# Designing a minibinder against a Spirochaetota acyl-CoA thioesterase

A protein surface that mixes exposed backbone, hydrocarbon and charge is hard to cover, because any polar group stripped of water needs a new partner. The acyl-CoA thioesterase from Spirochaetota bacterium posed this problem: a strand edge lay beside hydrophobic side chains and a helix bearing both acidic and basic groups. Every structure and effect described here was predicted, and none was measured.

Target sequence: MSTVELKIKGYHLDLFGRVSNQRFLDFLEDARWSYLDTIGLNYDEFARRGVFLAVVNINVNFRAPSFLGDVLVIETMVDRIGNRSITVKQKMYNKKTEQIILDAEVVYVIVDLATGKSIPIDNEMRQLWLELSNKKNTH

Starting binder, 68 residues: SSAFREVPGDRYTARMEPDRRAPEGTYLLFFKARNLRTGEVLRAIRQITDPLAAERVFKEFIAEVQAQ

Here is the predicted structure of the unmutated complex.
């Protein structure tokens, strides 16, 4: 599991003074890549292996708004490693008030660059995702 | 005082699958937005040829729903 913090700035806000819902997906995506980075699984490393990571399913539940100066905490974890897919869960909450802002689930598959088709998670890749799953909070 | 605005629990989902009726390398995106306060459901289907664009297109859908 990893935890990242971010402070809401003026440029995150819509005209009504709250973070727009689609902006939260930017925060979630950045947090997922930061999590993978802790074990060297960035975009370039997937490409070096001849694959890419594709999102095939996303579920997001927006539960509360966020405003200027809020400090948000994003928890990211591997939930399940299947034969052909990886499920990542995320939770975002206000650091001060502990209000849950959102929760999300993202399902990845690994796609072979040469064929354009999804492939089973091989043993080496499975061990990397297991290492990530077993990793303690990185902050 | 710190007052939270009550926000309806909005649930957004995206699913991507190959478009089997189109040339290879074409994908369908299925979007749903559910307003948990009113029970209203909005759905959309998009077609893309770059599977890495799925999250960007989903963000556009979310923005469209919120602008209503």
């Amino acid at each position: 599991m990893s935890t990242v913090e971010l402070k809401i700035k003026g440029y995150h806000l819509d005209l009504f003074g709250r973070v727009s819902n689609q902006r939260f997906l930017d925060f979630l995506e950045d947090a997922r890549w930061s999590y993978l980075d802790t074990i060297g699984l960035n975009y370039d490393e997937f490409a070096r292996r001849g694959v890419f990571l594709a999102v095939v399913n996303i579920n997001v539940n927006f539960r509360a708004p966020s405003f200027l100066g809020d400090v948000l905490v994003i928890e990211t974890m591997v939930d399940r490693i299947g034969n052909r897919s990886i499920t990542v869960k995320q939770k975002m909450y206000n650091k001060k008030t502990e209000q849950i802002i959102l929760d999300a689930e993202v399902v990845y598959v690994i796609v072979d660059l040469a064929t354009g088709k999804s492939i089973p998670i091989d043993n080496e890749m499975r061990q990397l995702w297991l290492e990530l799953s077993n990793k303690k909070n990185t902050h | 005082s710190s007052a939270f605005r009550e926000v309806p629990g909005d649930r957004y989902t995206a699913r991507m699958e190959p478009d089997r009726r189109a040339p290879e390398g074409t994908y369908l995106l299925f979007f749903k937005a559910r307003n948990l306060r009113t029970g209203e459901v909005l759905r959309a289907i998009r077609q893309i040829t770059d599977p890495l664009a799925a999250e960007r297109v989903f963000k556009e859908f979310i923005a469209e729903v919120q602008a209503q």

The binder's first strand paired with the target's strand from V56 to F62, while its helix lay across target residues including N21, Q22, L25 and F52. All substitutions were made in the binder, each round starting from the running best.

## Round 1: T13I, P51D, E55L and I62L

Binder T13 touched target N59, and binder P51 touched target F52. The binder's E55 formed a salt bridge with target R32, and its I62 rested on target N21, Q22 and L25. Predicted binding was greatly reduced, and no reliable pose emerged. Losing the salt bridge or placing a charge beside an aromatic ring may have contributed.

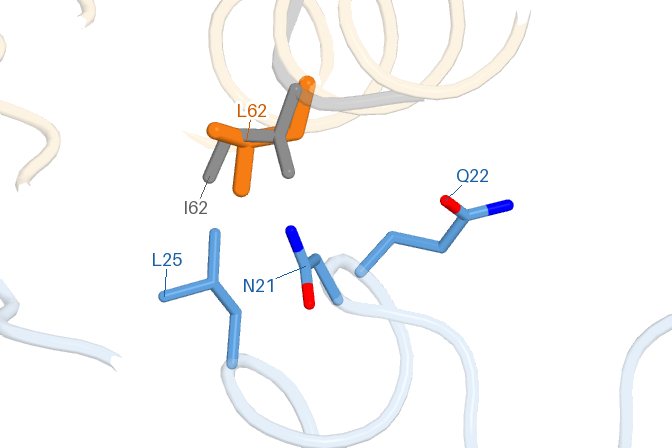
I62L is shown near target N21, Q22 and L25, with the old side chain gray, the new one orange and target residues blue. Dashes in these pictures mark polar contacts in a single prediction; the text counts only contacts that most of the models share.

## Round 2: D10R, Y12E, P51A and E55F

Binder D10 and Y12 made backbone hydrogen bonds to target F62 and V60, respectively, and the tyrosine also lay against F62. Binder P51 and E55 again began at target F52 and R32. The variant underperformed badly in silico and could not be placed with confidence. Trading an aromatic contact for a carboxylate was one plausible cause.

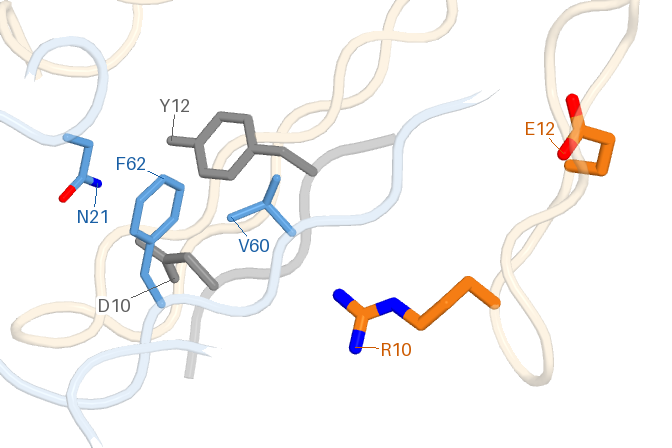
Y12E and D10R are overlaid on the earlier pose near target N21, V60 and F62.

## Round 3: D10L

Binder D10 held target F62 through its backbone alone. With leucine there, predicted binding was improved, and the variant became the running best.

The backbone bond persisted, and the new contacts arose nearby: binder G9 paired with target F62, binder V7 packed against it, and binder E6 formed a salt bridge with target R18. Removing a charge, which is costly to shield from water, may have let this segment settle closer.

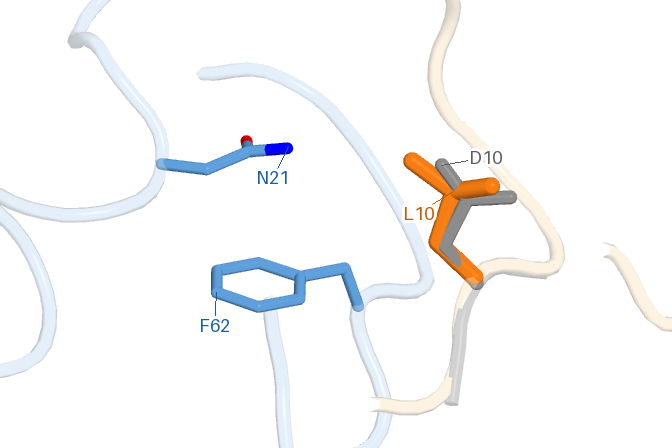
D10L is shown with target N21 and F62.

## Round 4: R5N

Binder R5, in a loop, now hydrogen-bonded through its backbone to target R18. Predicted binding was essentially unchanged, and the running best stayed. Asparagine preserved that bond, suggesting that arginine's charge was dispensable, although the neighboring salt bridge from binder E6 disappeared.

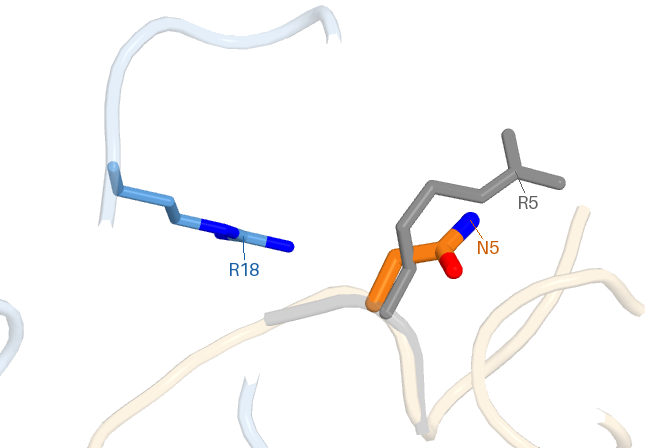
R5N is shown beside target R18.

## Round 5: R5W

The same arginine, with its backbone bond to target R18, was replaced by tryptophan. Predicted affinity decreased sharply. The new residue found no stable contact, and binder K59 no longer packed against target L25 and D26. Since asparagine had been tolerated, the bulky indole seemed a likelier cause than the missing charge.

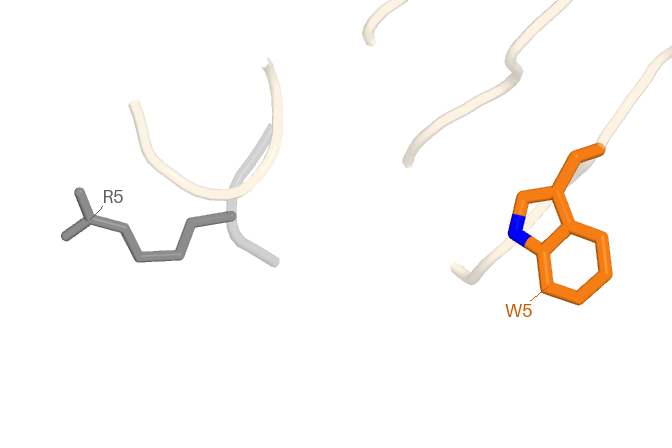
R5W is shown with the old binder overlaid on the new pose and no target residue close enough to draw.

## Round 6: A63I

Binder A63, in the helix, touched target Q22. Isoleucine left predicted binding about the same and was not kept. It touched the same glutamine, while binder Q66 gained hydrogen bonds and binder E6 and K59 lost salt bridges. Extra hydrocarbon apparently offered little against this polar partner.

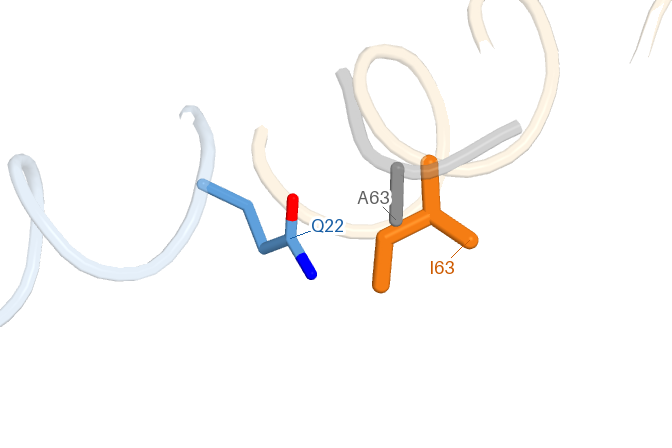
A63I is shown beside target Q22.

## Round 7: V7Q, P8Y, Y12F and R15E

In the binder's loop, V7 touched target F62, A64 and P65, and P8 touched target R63. In its strand, Y12 lay against target F62, while R15 only grazed target V56 and N57. The combination outperformed the running best in silico and replaced it.

Binder Q7 packed on target R18 and hydrogen-bonded to target V19 and N21. Binder Y8 spread across target R63, A64 and P65, while binder F12 and E15 kept their predecessors' contacts. A polar group meeting backbone and a ring covering a loop were plausible gains, but this round isolated neither.

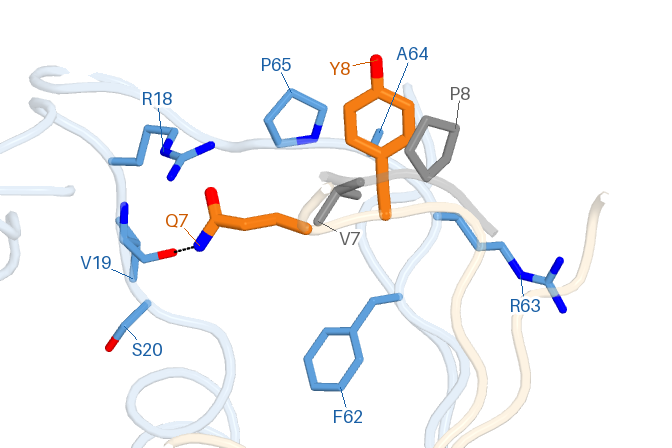
V7Q and P8Y are shown with target R18, V19, S20, F62, R63, A64 and P65.

## Round 8: L10F, E24L, I62Y and A63I

Binder L10 paired with target F62, and binder E24 formed a salt bridge with target K117. Binder I62 and A63 both touched target Q22. The set was computed to be strongly unfavorable.

The new rings both reached target F62, but the salt bridge vanished, as did packing by binder F12 on target F62 and binder F58 on target L25. The larger residues may have crowded out established contacts.

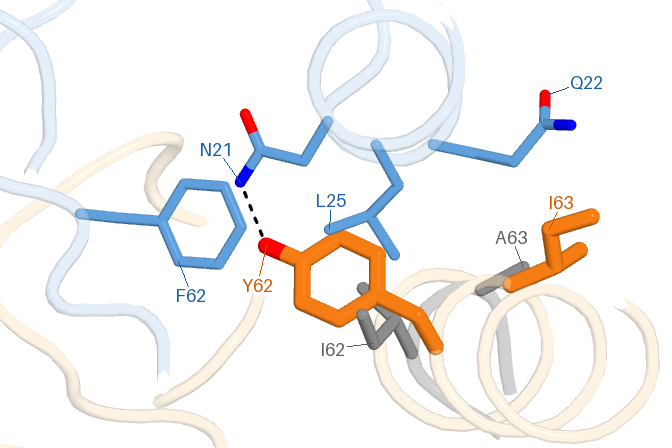
I62Y and A63I are shown with target N21, Q22, L25 and F62.

## Round 9: A14E, L36F, L52I and Q66R

Binder A14 paired with target I58, and binder L36 brushed target N61. Binder L52 rested on target F52, while binder Q66 hydrogen-bonded to target N21. This variant was expected to be a much weaker binder.

It adopted a different pose, with binder F36 bonded to the backbone of target F62 and binder E14 just reaching target R84. A charge near the hydrophobic I58 may have disturbed the original strand pairing.

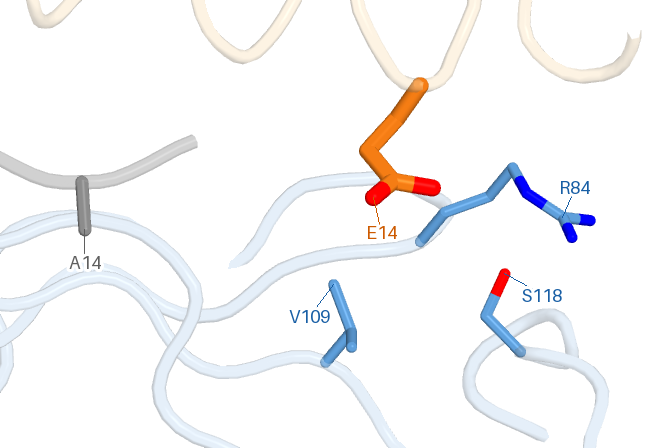
A14E is shown near target R84, V109 and S118, with the old binder overlaid on the new pose.

## Round 10: R11Q

Binder R11 packed against and hydrogen-bonded to target N59 and N61. Predicted affinity hardly moved, and arginine was retained. Glutamine kept the packing and the bond to N61, so a neutral polar side chain appeared sufficient beside these amides.

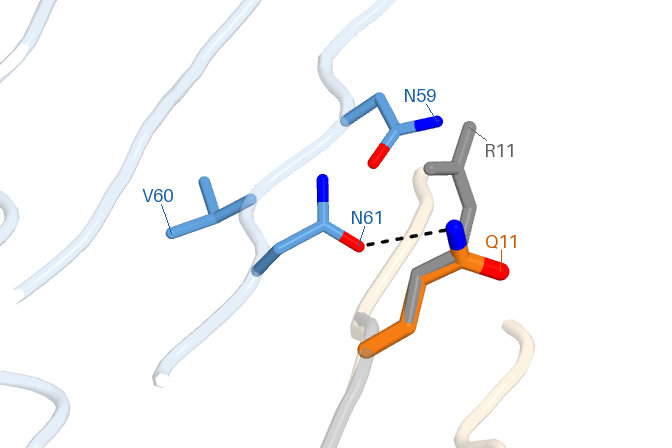
R11Q is shown with target N59, V60 and N61.

## Round 11: F12L, A14V, Y27M and L52I

The binder's F12 lay against target F62, its A14 paired with target I58, its Y27 hydrogen-bonded to the backbone of target G116, and its L52 touched target F52. Predicted binding was markedly reduced.

Strand pairing survived, and binder V14 even added packing on target I58. Methionine, however, lacked tyrosine's hydroxyl and lost the G116 bond, one possible cost among these changes.

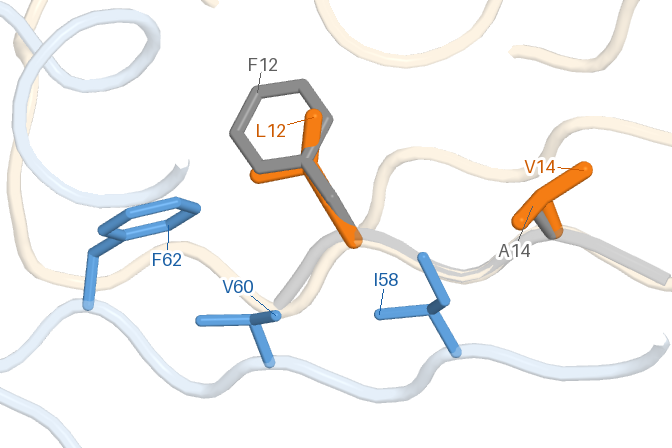
F12L and A14V are shown with target I58, V60 and F62.

## Round 12: R11P, E24S, L36I and I62S

Binder R11 engaged target N59 and N61, the latter also grazed by binder L36. Binder E24 met target K117, and binder I62 covered target N21, Q22 and L25. Predicted affinity decreased steeply, with no dependable pose. Proline, which lacks a backbone NH, may have distorted the strand, and the serines may have been too short to reach the old partners.

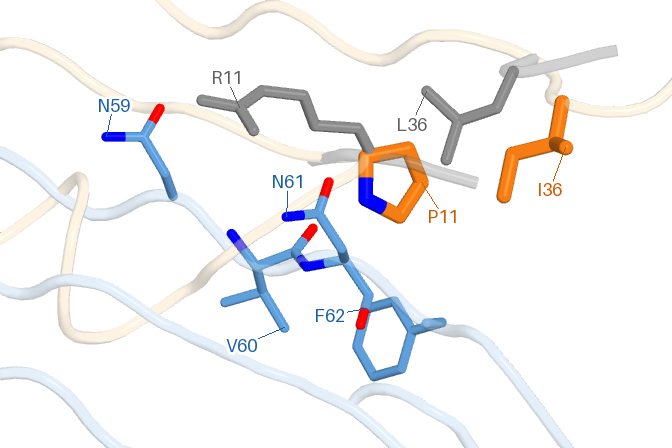
R11P and L36I are overlaid on the earlier pose near target N59, V60, N61 and F62.

## Round 13: Y8D

Binder Y8 covered target R63, A64 and P65. Aspartate was computed to be highly unfavorable and left the pose uncertain, despite the nearby positive charge of R63. Proline had also been accommodated here, so this patch probably preferred a ring's nonpolar surface to a small carboxylate.

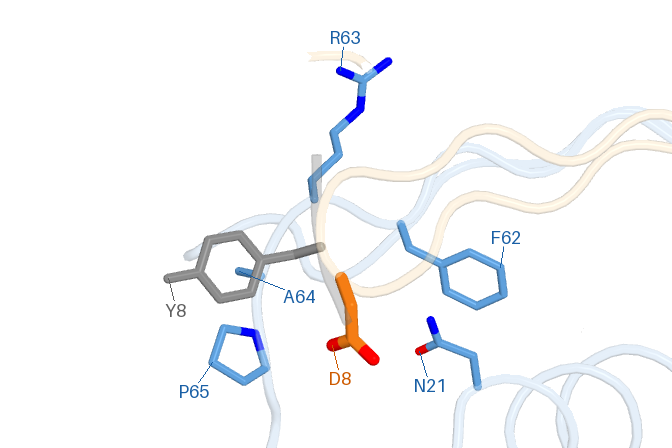
Y8D is overlaid on the earlier pose near target N21, F62, R63, A64 and P65.

## Round 14: F12Y

Binder F12 paired with target V60 and packed on target F62. Restoring tyrosine greatly reduced predicted binding. The residue lost steady contact with the target, and binder T13 left target N59.

Tyrosine had made those contacts in earlier designs, so the penalty depended on context. The altered loop at binder positions 7 and 8 may have left no room for a hydroxyl, though the contacts did not establish this.

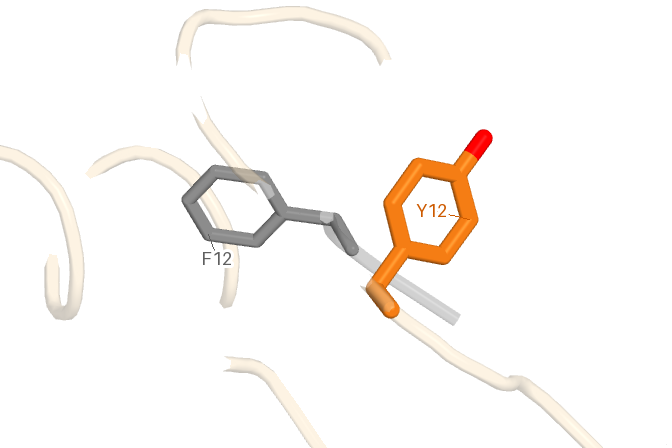
F12Y is shown with the old binder overlaid on the new pose and no target residue near enough to draw.

## Round 15: A44G

Binder A44, in the third strand, had no lasting contact with the target. Predicted binding was effectively unchanged, and alanine stayed. Glycine likewise made no contact, consistent with a position outside the interface.

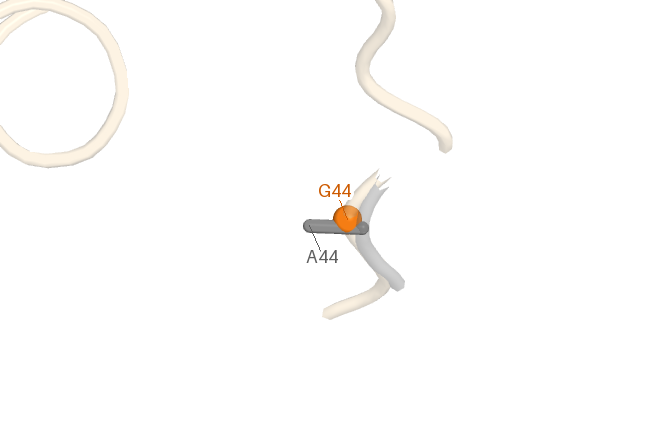
A44G is shown with no target residue within drawing distance.

## Round 16: L10Q, E55Y, K59H and Q66A

Binder L10 paired with target F62. Along the binder's helix, E55 and K59 formed salt bridges with target R32 and D26, respectively, and Q66 hydrogen-bonded to target N21. The variant severely underperformed in silico and yielded no trustworthy pose. Removing these polar anchors together may have left the helix poorly positioned.

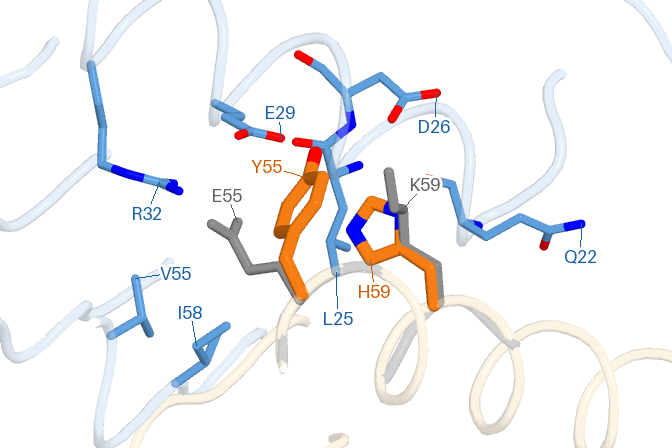
E55Y and K59H are overlaid on the earlier pose near target Q22, L25, D26, E29, R32, V55 and I58.

## Round 17: R11H, A14R, E55S and A63Q

The binder's R11 and A14 engaged the target strand at N59, N61 and I58, while its E55 and A63 met target R32 and Q22. The result was expected to be a weaker binder.

Binder R14 gained a hydrogen bond to the backbone of target V55, but binder S55 lost the salt bridge, and binder M16 and I62 lost packing. The new bond apparently could not repay these losses.

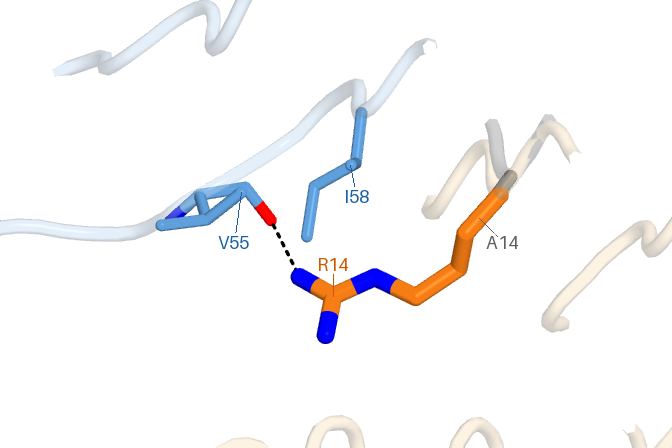
A14R is shown with target V55 and I58.

## Round 18: R11Y, Y27S, L36Y and Q66E

Binder R11, Y27 and Q66 hydrogen-bonded to target N59 and N61, G116, and N21, respectively, while binder L36 skimmed target N61. Predicted affinity decreased greatly.

Binder Y36 gained a bond to target N61, and binder E66 kept the one to N21. Binder Y11 only packed, however, and binder S27 lost target G116. Those missing bonds may have mattered, though no single cause was isolated.

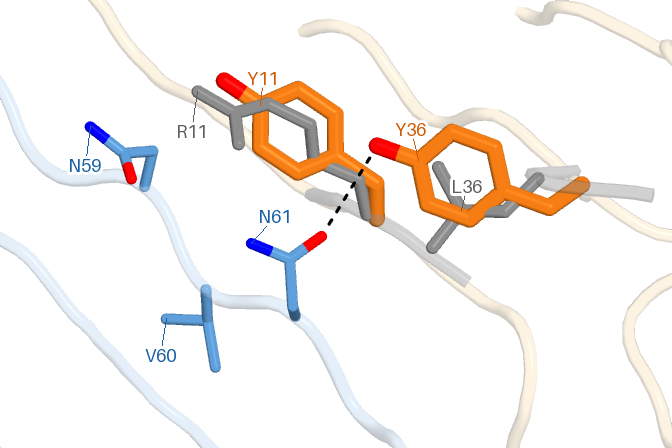
R11Y and L36Y are shown with target N59, V60 and N61.

## Round 19: E15R

Binder E15 lay only lightly against target V56 and N57. Returning to arginine left predicted binding much the same, so glutamate stayed. Contact remained marginal with either charge, suggesting that R15E had contributed little in round 7.

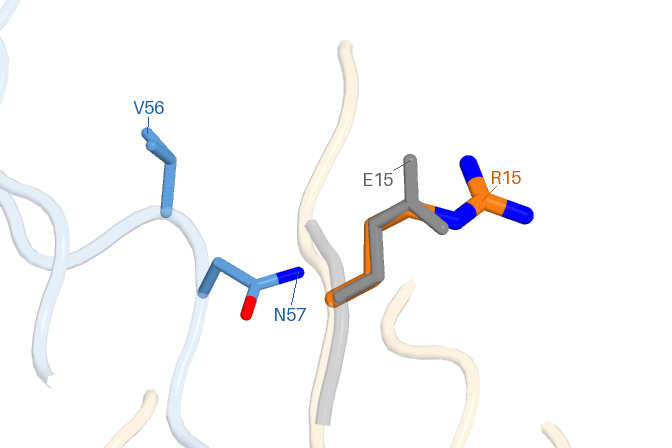
E15R is shown with target V56 and N57.

## The resulting design

The overall best came from round 7 and carried V7Q, P8Y, D10L, Y12F and R15E. It outperformed the starting binder in silico, with a confidently predicted interface.

Final sequence: SSAFREQYGLRFTAEMEPDRRAPEGTYLLFFKARNLRTGEVLRAIRQITDPLAAERVFKEFIAEVQAQ

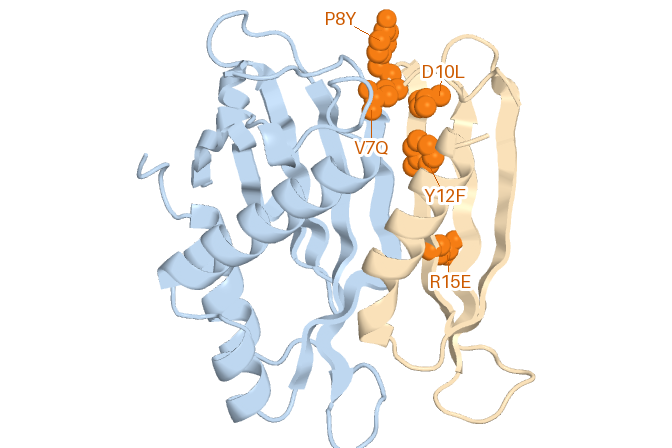
The whole complex is shown with the target pale blue, the binder pale orange and side chains that differ from the start as orange spheres.

## What the target wants from a binder

The predictions favored backbone pairing by binder G9, L10, F12, A14 and M16 along target V56 to F62. Single substitutions supported leucine over aspartate at binder position 10, tyrosine over aspartate at 8 and, in the final setting, phenylalanine over tyrosine at 12. Glutamine at 7 supplied hydrogen bonds to the target's loop, and either arginine or glutamine served at 11.

In the binder's helix, the favored design placed nonpolar P51 and L52 on target F52, and F58 and I62 on target L25. Binder E55, K59 and Q66 complemented target R32, D26 and N21, while binder E24 and Y27 reached target K117 and G116. Evidence for these preferences was weaker, because these residues were changed only in combinations or, for F58, not at all.

Binder positions 15, 44 and 63 tolerated the single substitutions tried. The predictions argued against tryptophan at 5, aspartate at 8 or 10, and combinations that stripped away polar anchors, even when they added contacts elsewhere.